Designing an antibody Fv against a GIN domain-containing protein

An arginine, positively charged and set in a loop, is the most distinctive residue of this site on a GIN domain-containing protein from Xanthomonadaceae. All structures and binding outcomes here come from a model, with nothing measured at the bench.

Target sequence, possibly a single domain: LVGSGDLKAREVHGAAEVAKVQSGEIKLHGVAGNIKIGTIGSGDVDIRDVQGNVNVESVASGALNVRKVRGDLSVAHKGSGDIDVSEVSGSTRVPTDK

Starting Fv: VH: DVQLQESGPSLVKPSQTLSLTCSVTGDSITNAAWSWIRKFPGNRLEYMGFVYNDGSTDYNPSLKSRISITRDTSKNQYYLDLNSVTTEDTATYYCANGLFQYWGQGTLVTVSA VL: DIVLTQSPATLSVTPGNSVSLSCRASQSILIGLHWYQQKSHESPRLLIKYASQSMSGIPSRFSGSGSGTDFTLSINSVETEDFGMYFCQQNYDDPLTFGGGTKLEIK

Modelled complex:
């Protein structure tokens, strides 16, 4: 859970899991394993250079920016927020804008 | 069930451009990344490059001045162009998905005068 | 570039015996190593991903282990269908690279 504060991590040697990002800012750069995020509320999440998969359950009004994933990327649900994804070696599954 | 199949000429003369097509069935090429890999005589495998779901590319630096990977989403095909070939480019060329799980059958391309 | 060194280059085995194939990386790649089988006139077949995760449909006699720089593919009770080439491949850093291969052949 990340409320309105910021979290920045570099060179994460294992997996990363975040249940919620409410209004804070998350930066995950250089992750050796999988990333799993539950809900992104109005906060911003920046993910770069992931060796495994990235799975996000929901993006409400916040932003999700992902660059360089060696596995698959999926986002199950999207509200009004922005999702910007590039350089995914596997499958990319992201809801389309309405 | 994703299937890939290479097509193109089996003989190319030195200094010409080697051009190959990969036809993909069973999934849209816009849903994933796709790659080219080659196997030289003597069983050495070399990663050549990717084309990503948005059409952007990443190339092995050893080839970057000579390689181009493009795609045609309406045909569900992606392509390899390798410029200025020499006999050292003689190899079996494979297309594969970005995770190197699904591979085409491979096509031997010989470069000789 | 990360160099993957496979040994031995050729491994002769009588069916029914077990073997181990080695792949050593020139720097740590954590668990970012994958194993492929390629039989004559076939495309490579992914056996093991991330050092030890067997792909669906791969016989249980195949297993992978290791991390960092030293990795092993084990084949328990080799069957005649197992003969062919085996390659390791790292997906840890660009450019992606393959090992030189081990040929598994009948003794």
């Amino acid at each position: 859970l990340v409320g309105s504060g910021d979290l920045k991590a570099r060179e994460v040697h294992g997996a990363a899991e975040v249940a919620k990002v409410q209004s804070g800012e998350i930066k995950l750069h250089g992750v050796a394993g999988n990333i799993k995020i539950g809900t992104i509320g109005s906060g911003d999440v920046d993910i770069r250079d992931v060796q495994g998969n990235v799975n996000v359950e929901s993006v409400a009004s916040g932003a999700l920016n992902v660059r360089k994933v060696r596995g698959d990327l999926s986002v199950a649900h999207k509200g009004s927020g922005d999702i910007d994804v590039s350089e995914v070696s596997g499958s990319t599954r992201v809801p389309t804008d309405k | 069930d994703v299937q890939l199949q290479e097509s193109g000429p089996s003989l190319v003369k030195p200094s010409q451009t080697l051009s190959l097509t990969c036809s993909v069935t069973g999934d849209s090429i816009t849903n994933a990344a796709w790659s080219w890999i080659r196997k030289f005589p003597g069983n050495r495998l070399e990663y050549m490059g990717f084309v990503y779901n948005d059409g952007s590319t990443d190339y092995n630096p050893s080839l970057k001045s000579r390689i181009s990977i493009t795609r045609d989403t309406s045909k569900n095909q992606y392509y390899l162009d390798l410029n200025s070939v020499t006999t050292e480019d003689t190899a079996t060329y494979y297309c594969a998905n970005g995770l190197f799980q699904y591979w085409g059958q491979g096509t031997l391309v010989t470069v000789s005068a | 570039d990360i160099v993957l060194t496979q040994s031995p280059a050729t491994l002769s085995v009588t069916p029914g015996n077990s073997v181990s194939l080695s792949c050593r990386a020139s720097q740590s790649i954590l668990i970012g190593l994958h194993w492929y089988q390629q039989k004559s006139h076939e495309s490579p077949r992914l056996l093991i991903k991330y050092a030890s995760q067997s792909m669906s449909g791969i016989p249980s006699r195949f297993s992978g282990s290791g991390s960092g720089t030293d990795f092993t593919l084990s084949i328990n009770s080799v069957e005649t269908e197992d003969f062919g080439m085996y390659f390791c491949q790292q997906n840890y850093d660009d450019p992606l690279t393959f090992g030189g291969g081990t040929k598994l052949e009948i003794k």

H: and L: mark the binder's heavy and light chains, each numbered sequentially; target residues have no prefix. Initially, L:Asp94 forms salt bridges with that arginine, Arg70, and with Lys68, while the heavy chain lies along the loop from Glu87 to Thr92. Each step mutates the template, the best design so far, which changes only when a variant improves on it.

1. Problem: What follows from arginine in place of L:Tyr92 and threonine in place of L:Asp93, both in CDR-L3? Solution: Predicted affinity is about the same, so the template stays. Like tyrosine, the arginine rests against Gln51, though its backbone hydrogen bond goes to Arg70 instead of Gln51. Either residue at L:93 only grazes Arg70.

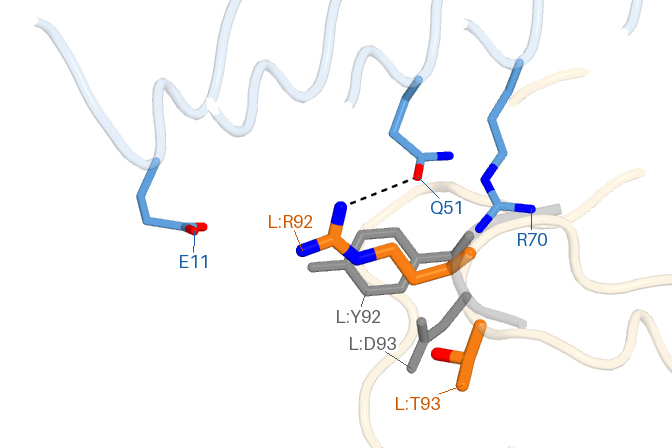
Arginine in place of L:Tyr92 and threonine in place of L:Asp93, with old side chains gray, new ones orange, and target residues Glu11, Gln51 and Arg70 blue. Dashes in these pictures mark polar contacts in a single prediction; the description keeps to bonds found in a majority of the models.

2. Problem: How does arginine fare in place of both H:Tyr52 (CDR-H2) and L:Asp94 (CDR-L3)? Solution: The variant is a far poorer predicted binder and cannot be placed reliably. It gives up tyrosine's packing against Glu87 and Val88 and aspartate's salt bridges. Repulsion from Lys68 and Arg70 is plausible, but neither mutation is isolated.

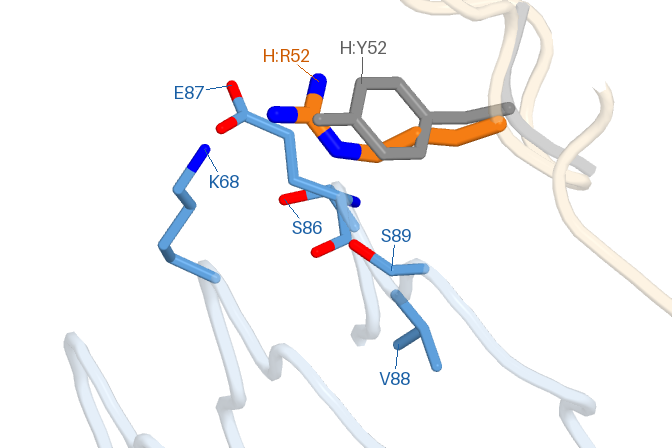
Arginine in place of H:Tyr52, overlaid on the template's pose beside Lys68, Glu87 and Val88.

3. Problem: What about phenylalanine in place of H:Asn31 (CDR-H1) and serine in place of L:Gly32 (CDR-L1)? Solution: Predicted affinity is higher, and this becomes the template. Phenylalanine keeps the backbone hydrogen bond with Thr92 and adds packing against Arg93. Serine hydrogen-bonds to Gln51, where glycine makes no lasting contact. Either addition could explain the gain.

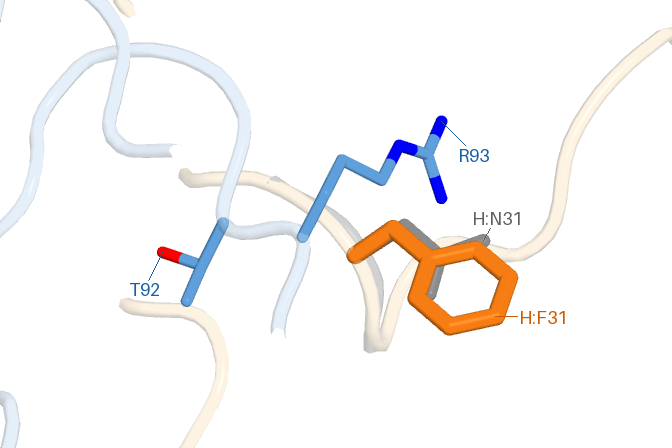
Phenylalanine in place of H:Asn31, with Thr92 and Arg93.

4. Problem: What does phenylalanine in place of L:Asp94 do? Solution: It is expected to hurt. The ring lies against Arg70, but the salt bridges with Lys68 and Arg70 disappear, suggesting that this basic patch prefers a negative charge to a hydrophobic surface.

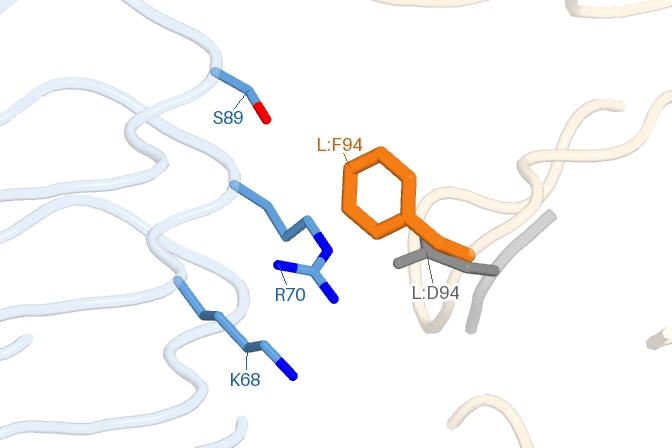
Phenylalanine in place of L:Asp94, with Lys68 and Arg70.

5. Problem: How does glutamate in place of L:Asn91, in CDR-L3, compare? Solution: Predicted affinity is much lower. The asparagine's backbone hydrogen-bonds to Arg70, whereas the variant has no dependable modelled arrangement. An acid near arginine looks attractive, but the longer, charged side chain may not fit here.

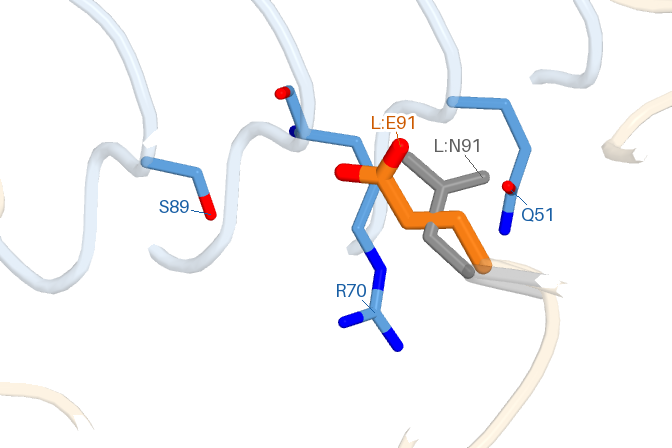
Glutamate in place of L:Asn91, overlaid on the template's pose beside Gln51 and Arg70.

6. Problem: What comes of serine in place of H:Leu99 (CDR-H3) with histidine in place of L:Asn91? Solution: The pair is expected to hurt greatly. Leucine covers Ser89 and Gly90, which the small, polar serine hardly reaches. Histidine keeps the backbone bond to Arg70 and adds packing there. Lost leucine packing is a likely cause, though histidine may contribute.

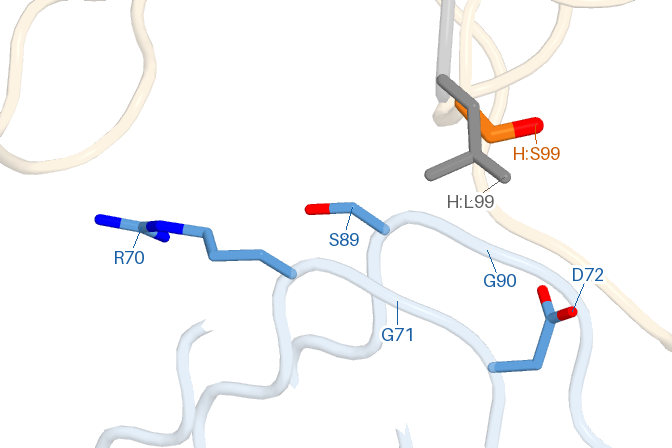
Serine in place of H:Leu99, with Gly71, Ser89 and Gly90.

7. Problem: And alanine in place of H:Tyr52 with tyrosine in place of L:Asn91? Solution: This is a much poorer predicted binder, with an uncertain position on the target. Alanine removes the ring that meets Glu87 and Val88, while tyrosine adds bulk near Arg70. A gap, crowding or both could be responsible.

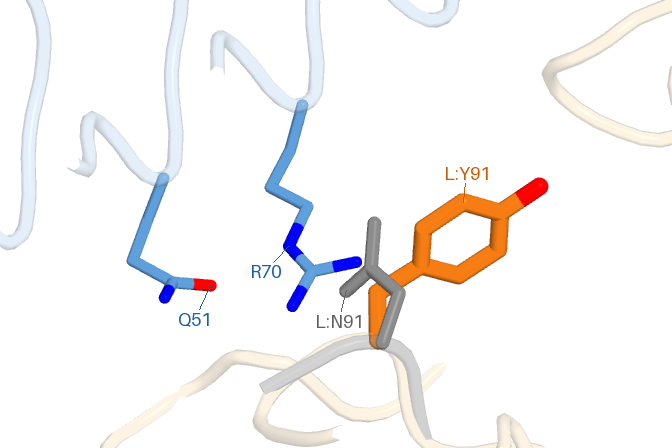
Tyrosine in place of L:Asn91, overlaid on the template's pose beside Gln51 and Arg70.

8. Problem: What is the effect of aspartate in place of H:Ala33, in CDR-H1? Solution: Predicted affinity is far lower, and no convincing complex emerges. Alanine's methyl group sits against Ser89, where there may be little room for a larger group or for water around a charge.

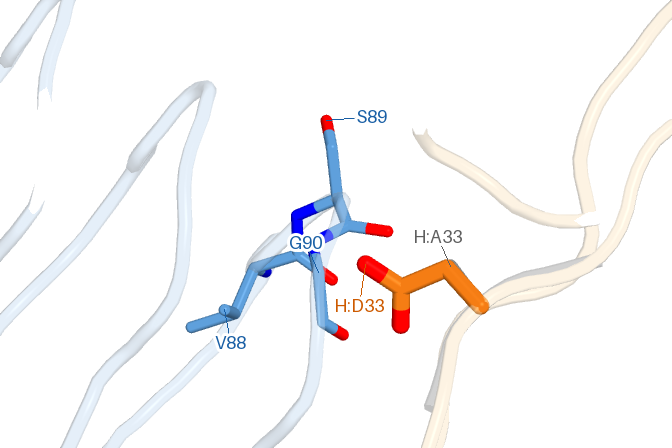
Aspartate in place of H:Ala33, overlaid on the template's pose beside Val88, Ser89 and Gly90.

9. Problem: What happens with tyrosine in place of H:Asp27 (CDR-H1) and isoleucine in place of L:Leu30 (CDR-L1)? Solution: The result is a poorer predicted binder. Isoleucine nestles against His13 and Ala32, where leucine only brushes Ala32. However, tyrosine merely skims Ser91, and Arg93 loses its salt bridge with H:Asp27 and its packing with H:Phe31. Those losses seem to outweigh the gain.

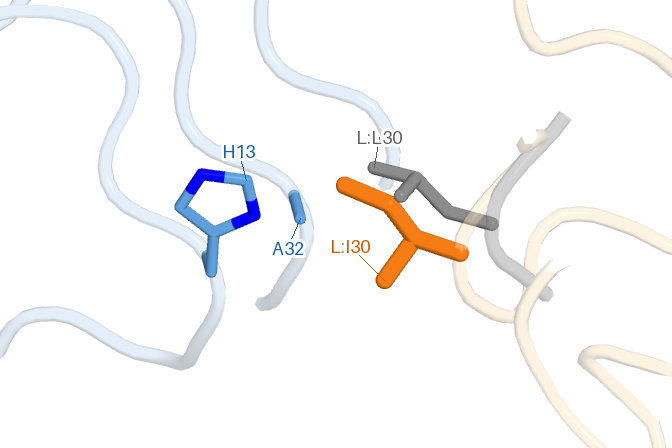
Isoleucine in place of L:Leu30, with His13 and Ala32.

10. Problem: How does valine fare in place of H:Ala33? Solution: It is expected to hurt severely, leaving no trustworthy placement. Since both a nonpolar and a charged replacement do badly, size is probably the constraint beside Ser89.

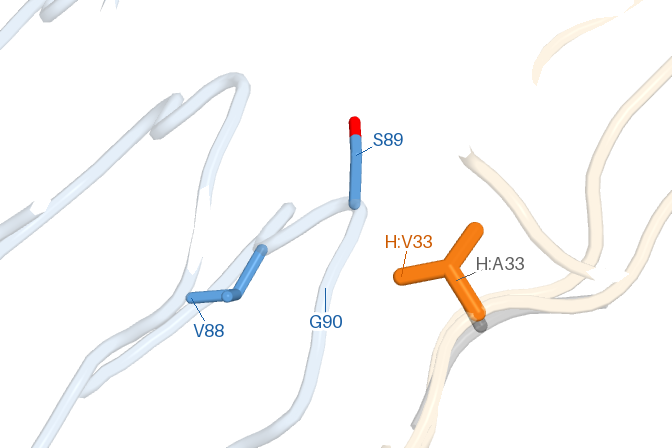
Valine in place of H:Ala33, overlaid on the template's pose beside Val88, Ser89 and Gly90.

11. Problem: What does histidine in place of H:Asn53, in CDR-H2, do? Solution: It gives a better predicted binder and is carried forward. Asparagine scarcely meets Thr92, whereas histidine lies against both Thr92 and the strand residue Val85. Its flat, polar ring appears to cover surface that the smaller amide leaves open.

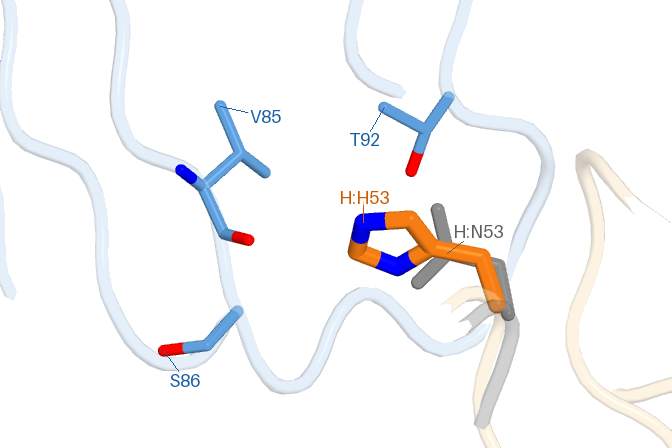
Histidine in place of H:Asn53, with Val85 and Thr92.

12. Problem: What about threonine in place of H:Leu99? Solution: Predicted affinity is lower. Leucine's packing on Gly71, Ser89 and Gly90 gives way to glancing contact with Arg70, Ser89 and Gly90, and L:Tyr92 loses its hold on Gln51 and Arg70. Glycines offer no side chain, so reaching them may take leucine's length.

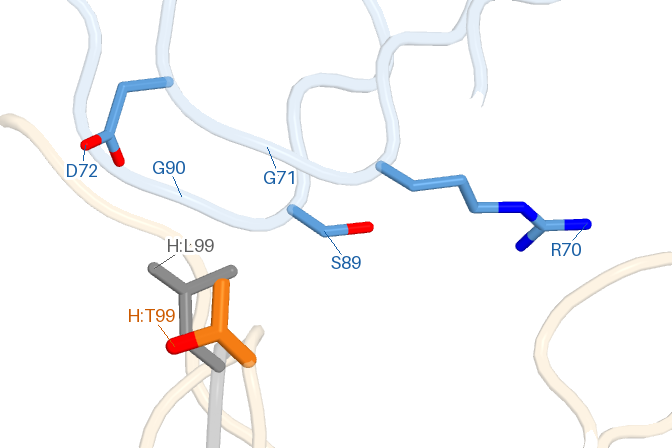
Threonine in place of H:Leu99, with Gly71, Ser89 and Gly90.

13. Problem: What follows from aspartate in place of H:Phe31 and glutamate in place of L:Asp93? Solution: Together they are expected to help, and both enter the template. H:Asp31 keeps the backbone bond with Thr92 but loses the packing on Arg93, while L:Glu93, like the aspartate before it, only grazes Arg70. These contacts do not explain the gain.

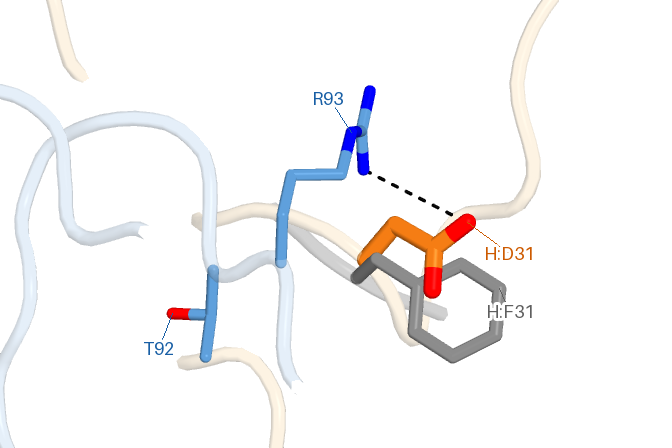
Aspartate in place of H:Phe31, with Thr92 and Arg93.

14. Problem: On this template, how does threonine in place of H:Leu99 compare? Solution: It again makes a poorer predicted binder. Close contact with Gly71, Ser89 and Gly90 fades, and L:Tyr92 stops packing against Gln51. New packing between L:Asn91 and Arg70 apparently cannot compensate.

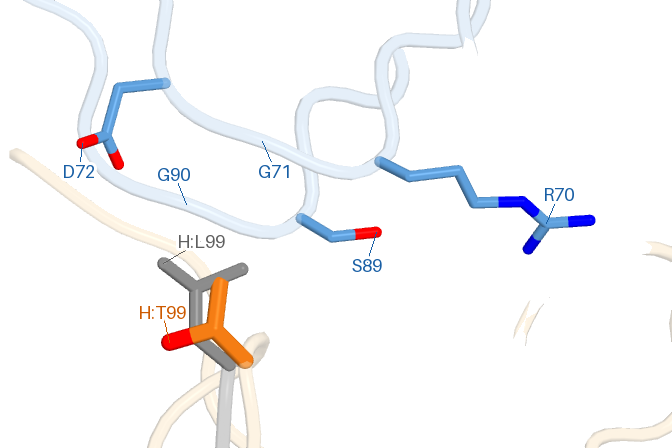
Threonine in place of H:Leu99, with Arg70, Gly71, Ser89 and Gly90.

15. Problem: What if phenylalanine in place of H:Asp31 accompanies threonine in place of H:Leu99? Solution: Predicted affinity is lower than the template's. Phenylalanine keeps the Thr92 backbone bond without regaining its packing on Arg93. The other contacts shift as in step 14, which points to threonine as the likely liability.

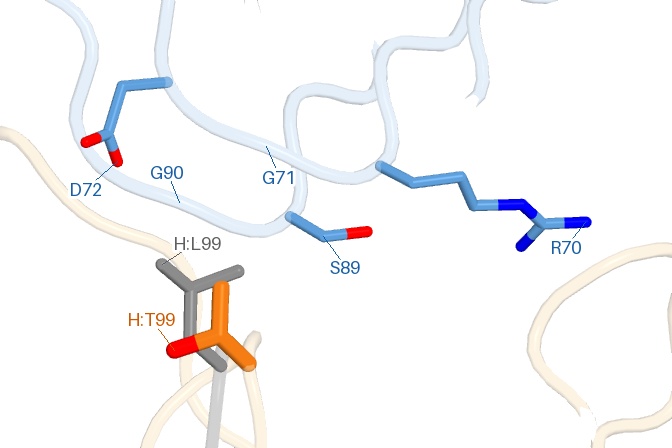
Threonine in place of H:Leu99, with Arg70, Ser89 and Gly90.

16. Problem: What comes of tryptophan in place of H:Phe50 (CDR-H2) and arginine in place of L:Tyr50 (CDR-L2)? Solution: The pair is expected to hurt. Tryptophan rests on Ser89, which phenylalanine only brushes. Arginine retains tyrosine's packing on Gln51 and hydrogen bond to that residue's backbone, and adds a bond to the Ala32 backbone. The contacts leave the decline unexplained.

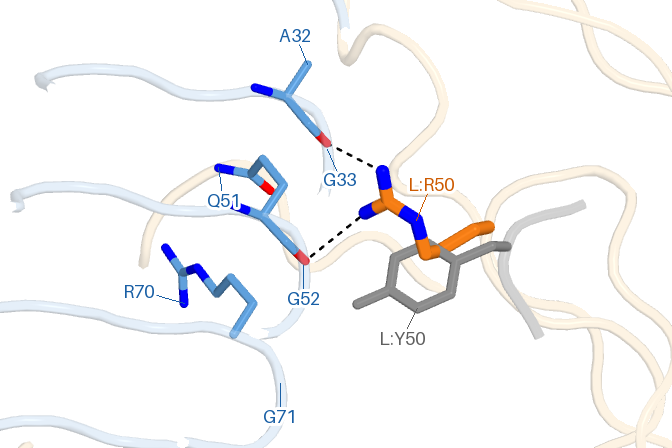
Arginine in place of L:Tyr50, with Ala32 and Gln51.

The best design is the template from step 13, a far better predicted binder than the start, with a confidently modelled interface. It carries H:Asp31, H:His53, L:Ser32 and L:Glu93.

Final Fv: VH: DVQLQESGPSLVKPSQTLSLTCSVTGDSITDAAWSWIRKFPGNRLEYMGFVYHDGSTDYNPSLKSRISITRDTSKNQYYLDLNSVTTEDTATYYCANGLFQYWGQGTLVTVSA VL: DIVLTQSPATLSVTPGNSVSLSCRASQSILISLHWYQQKSHESPRLLIKYASQSMSGIPSRFSGSGSGTDFTLSINSVETEDFGMYFCQQNYEDPLTFGGGTKLEIK

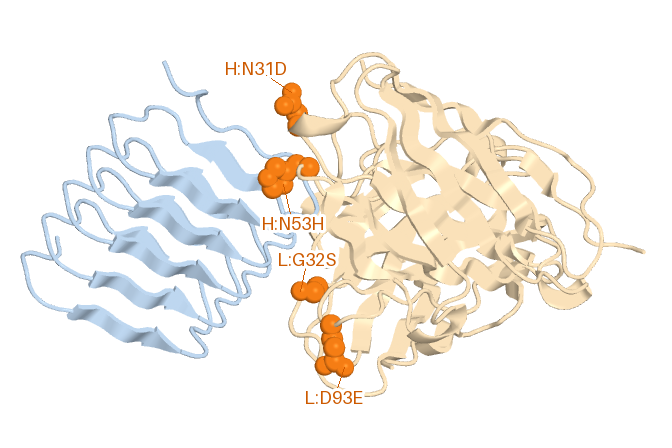
The whole final complex, with the target pale blue, the binder pale orange and side chains that differ from the start as orange spheres.

On the heavy chain, the predictions favor a close fit along the target from Val85 to Thr92. That means a small H:Ala33 against Ser89, and the long, nonpolar H:Leu99 over Gly71, Ser89 and Gly90. It also means rings that can hydrogen-bond: H:Tyr52 covers Glu87 and Val88 and bonds to Lys68, while H:His53 covers Val85 and Thr92 and bonds to the Val85 backbone. Backbone pairing joins H:33 to Gly90 and H:31 to Thr92, the latter with every side chain tried.

On the light chain, they favor an acid at L:94 facing Lys68 and Arg70, a compact asparagine at L:91, and L:Ser32, L:Tyr50 and L:Tyr92 around Gln51. They argue against enlarging H:Ala33, shortening H:Leu99, removing the charge of L:Asp94 or putting glutamate at L:91. Replacing H:Tyr52 or H:Asp27, or placing a ring at L:91, also looks unfavorable, though that evidence comes only from paired mutations.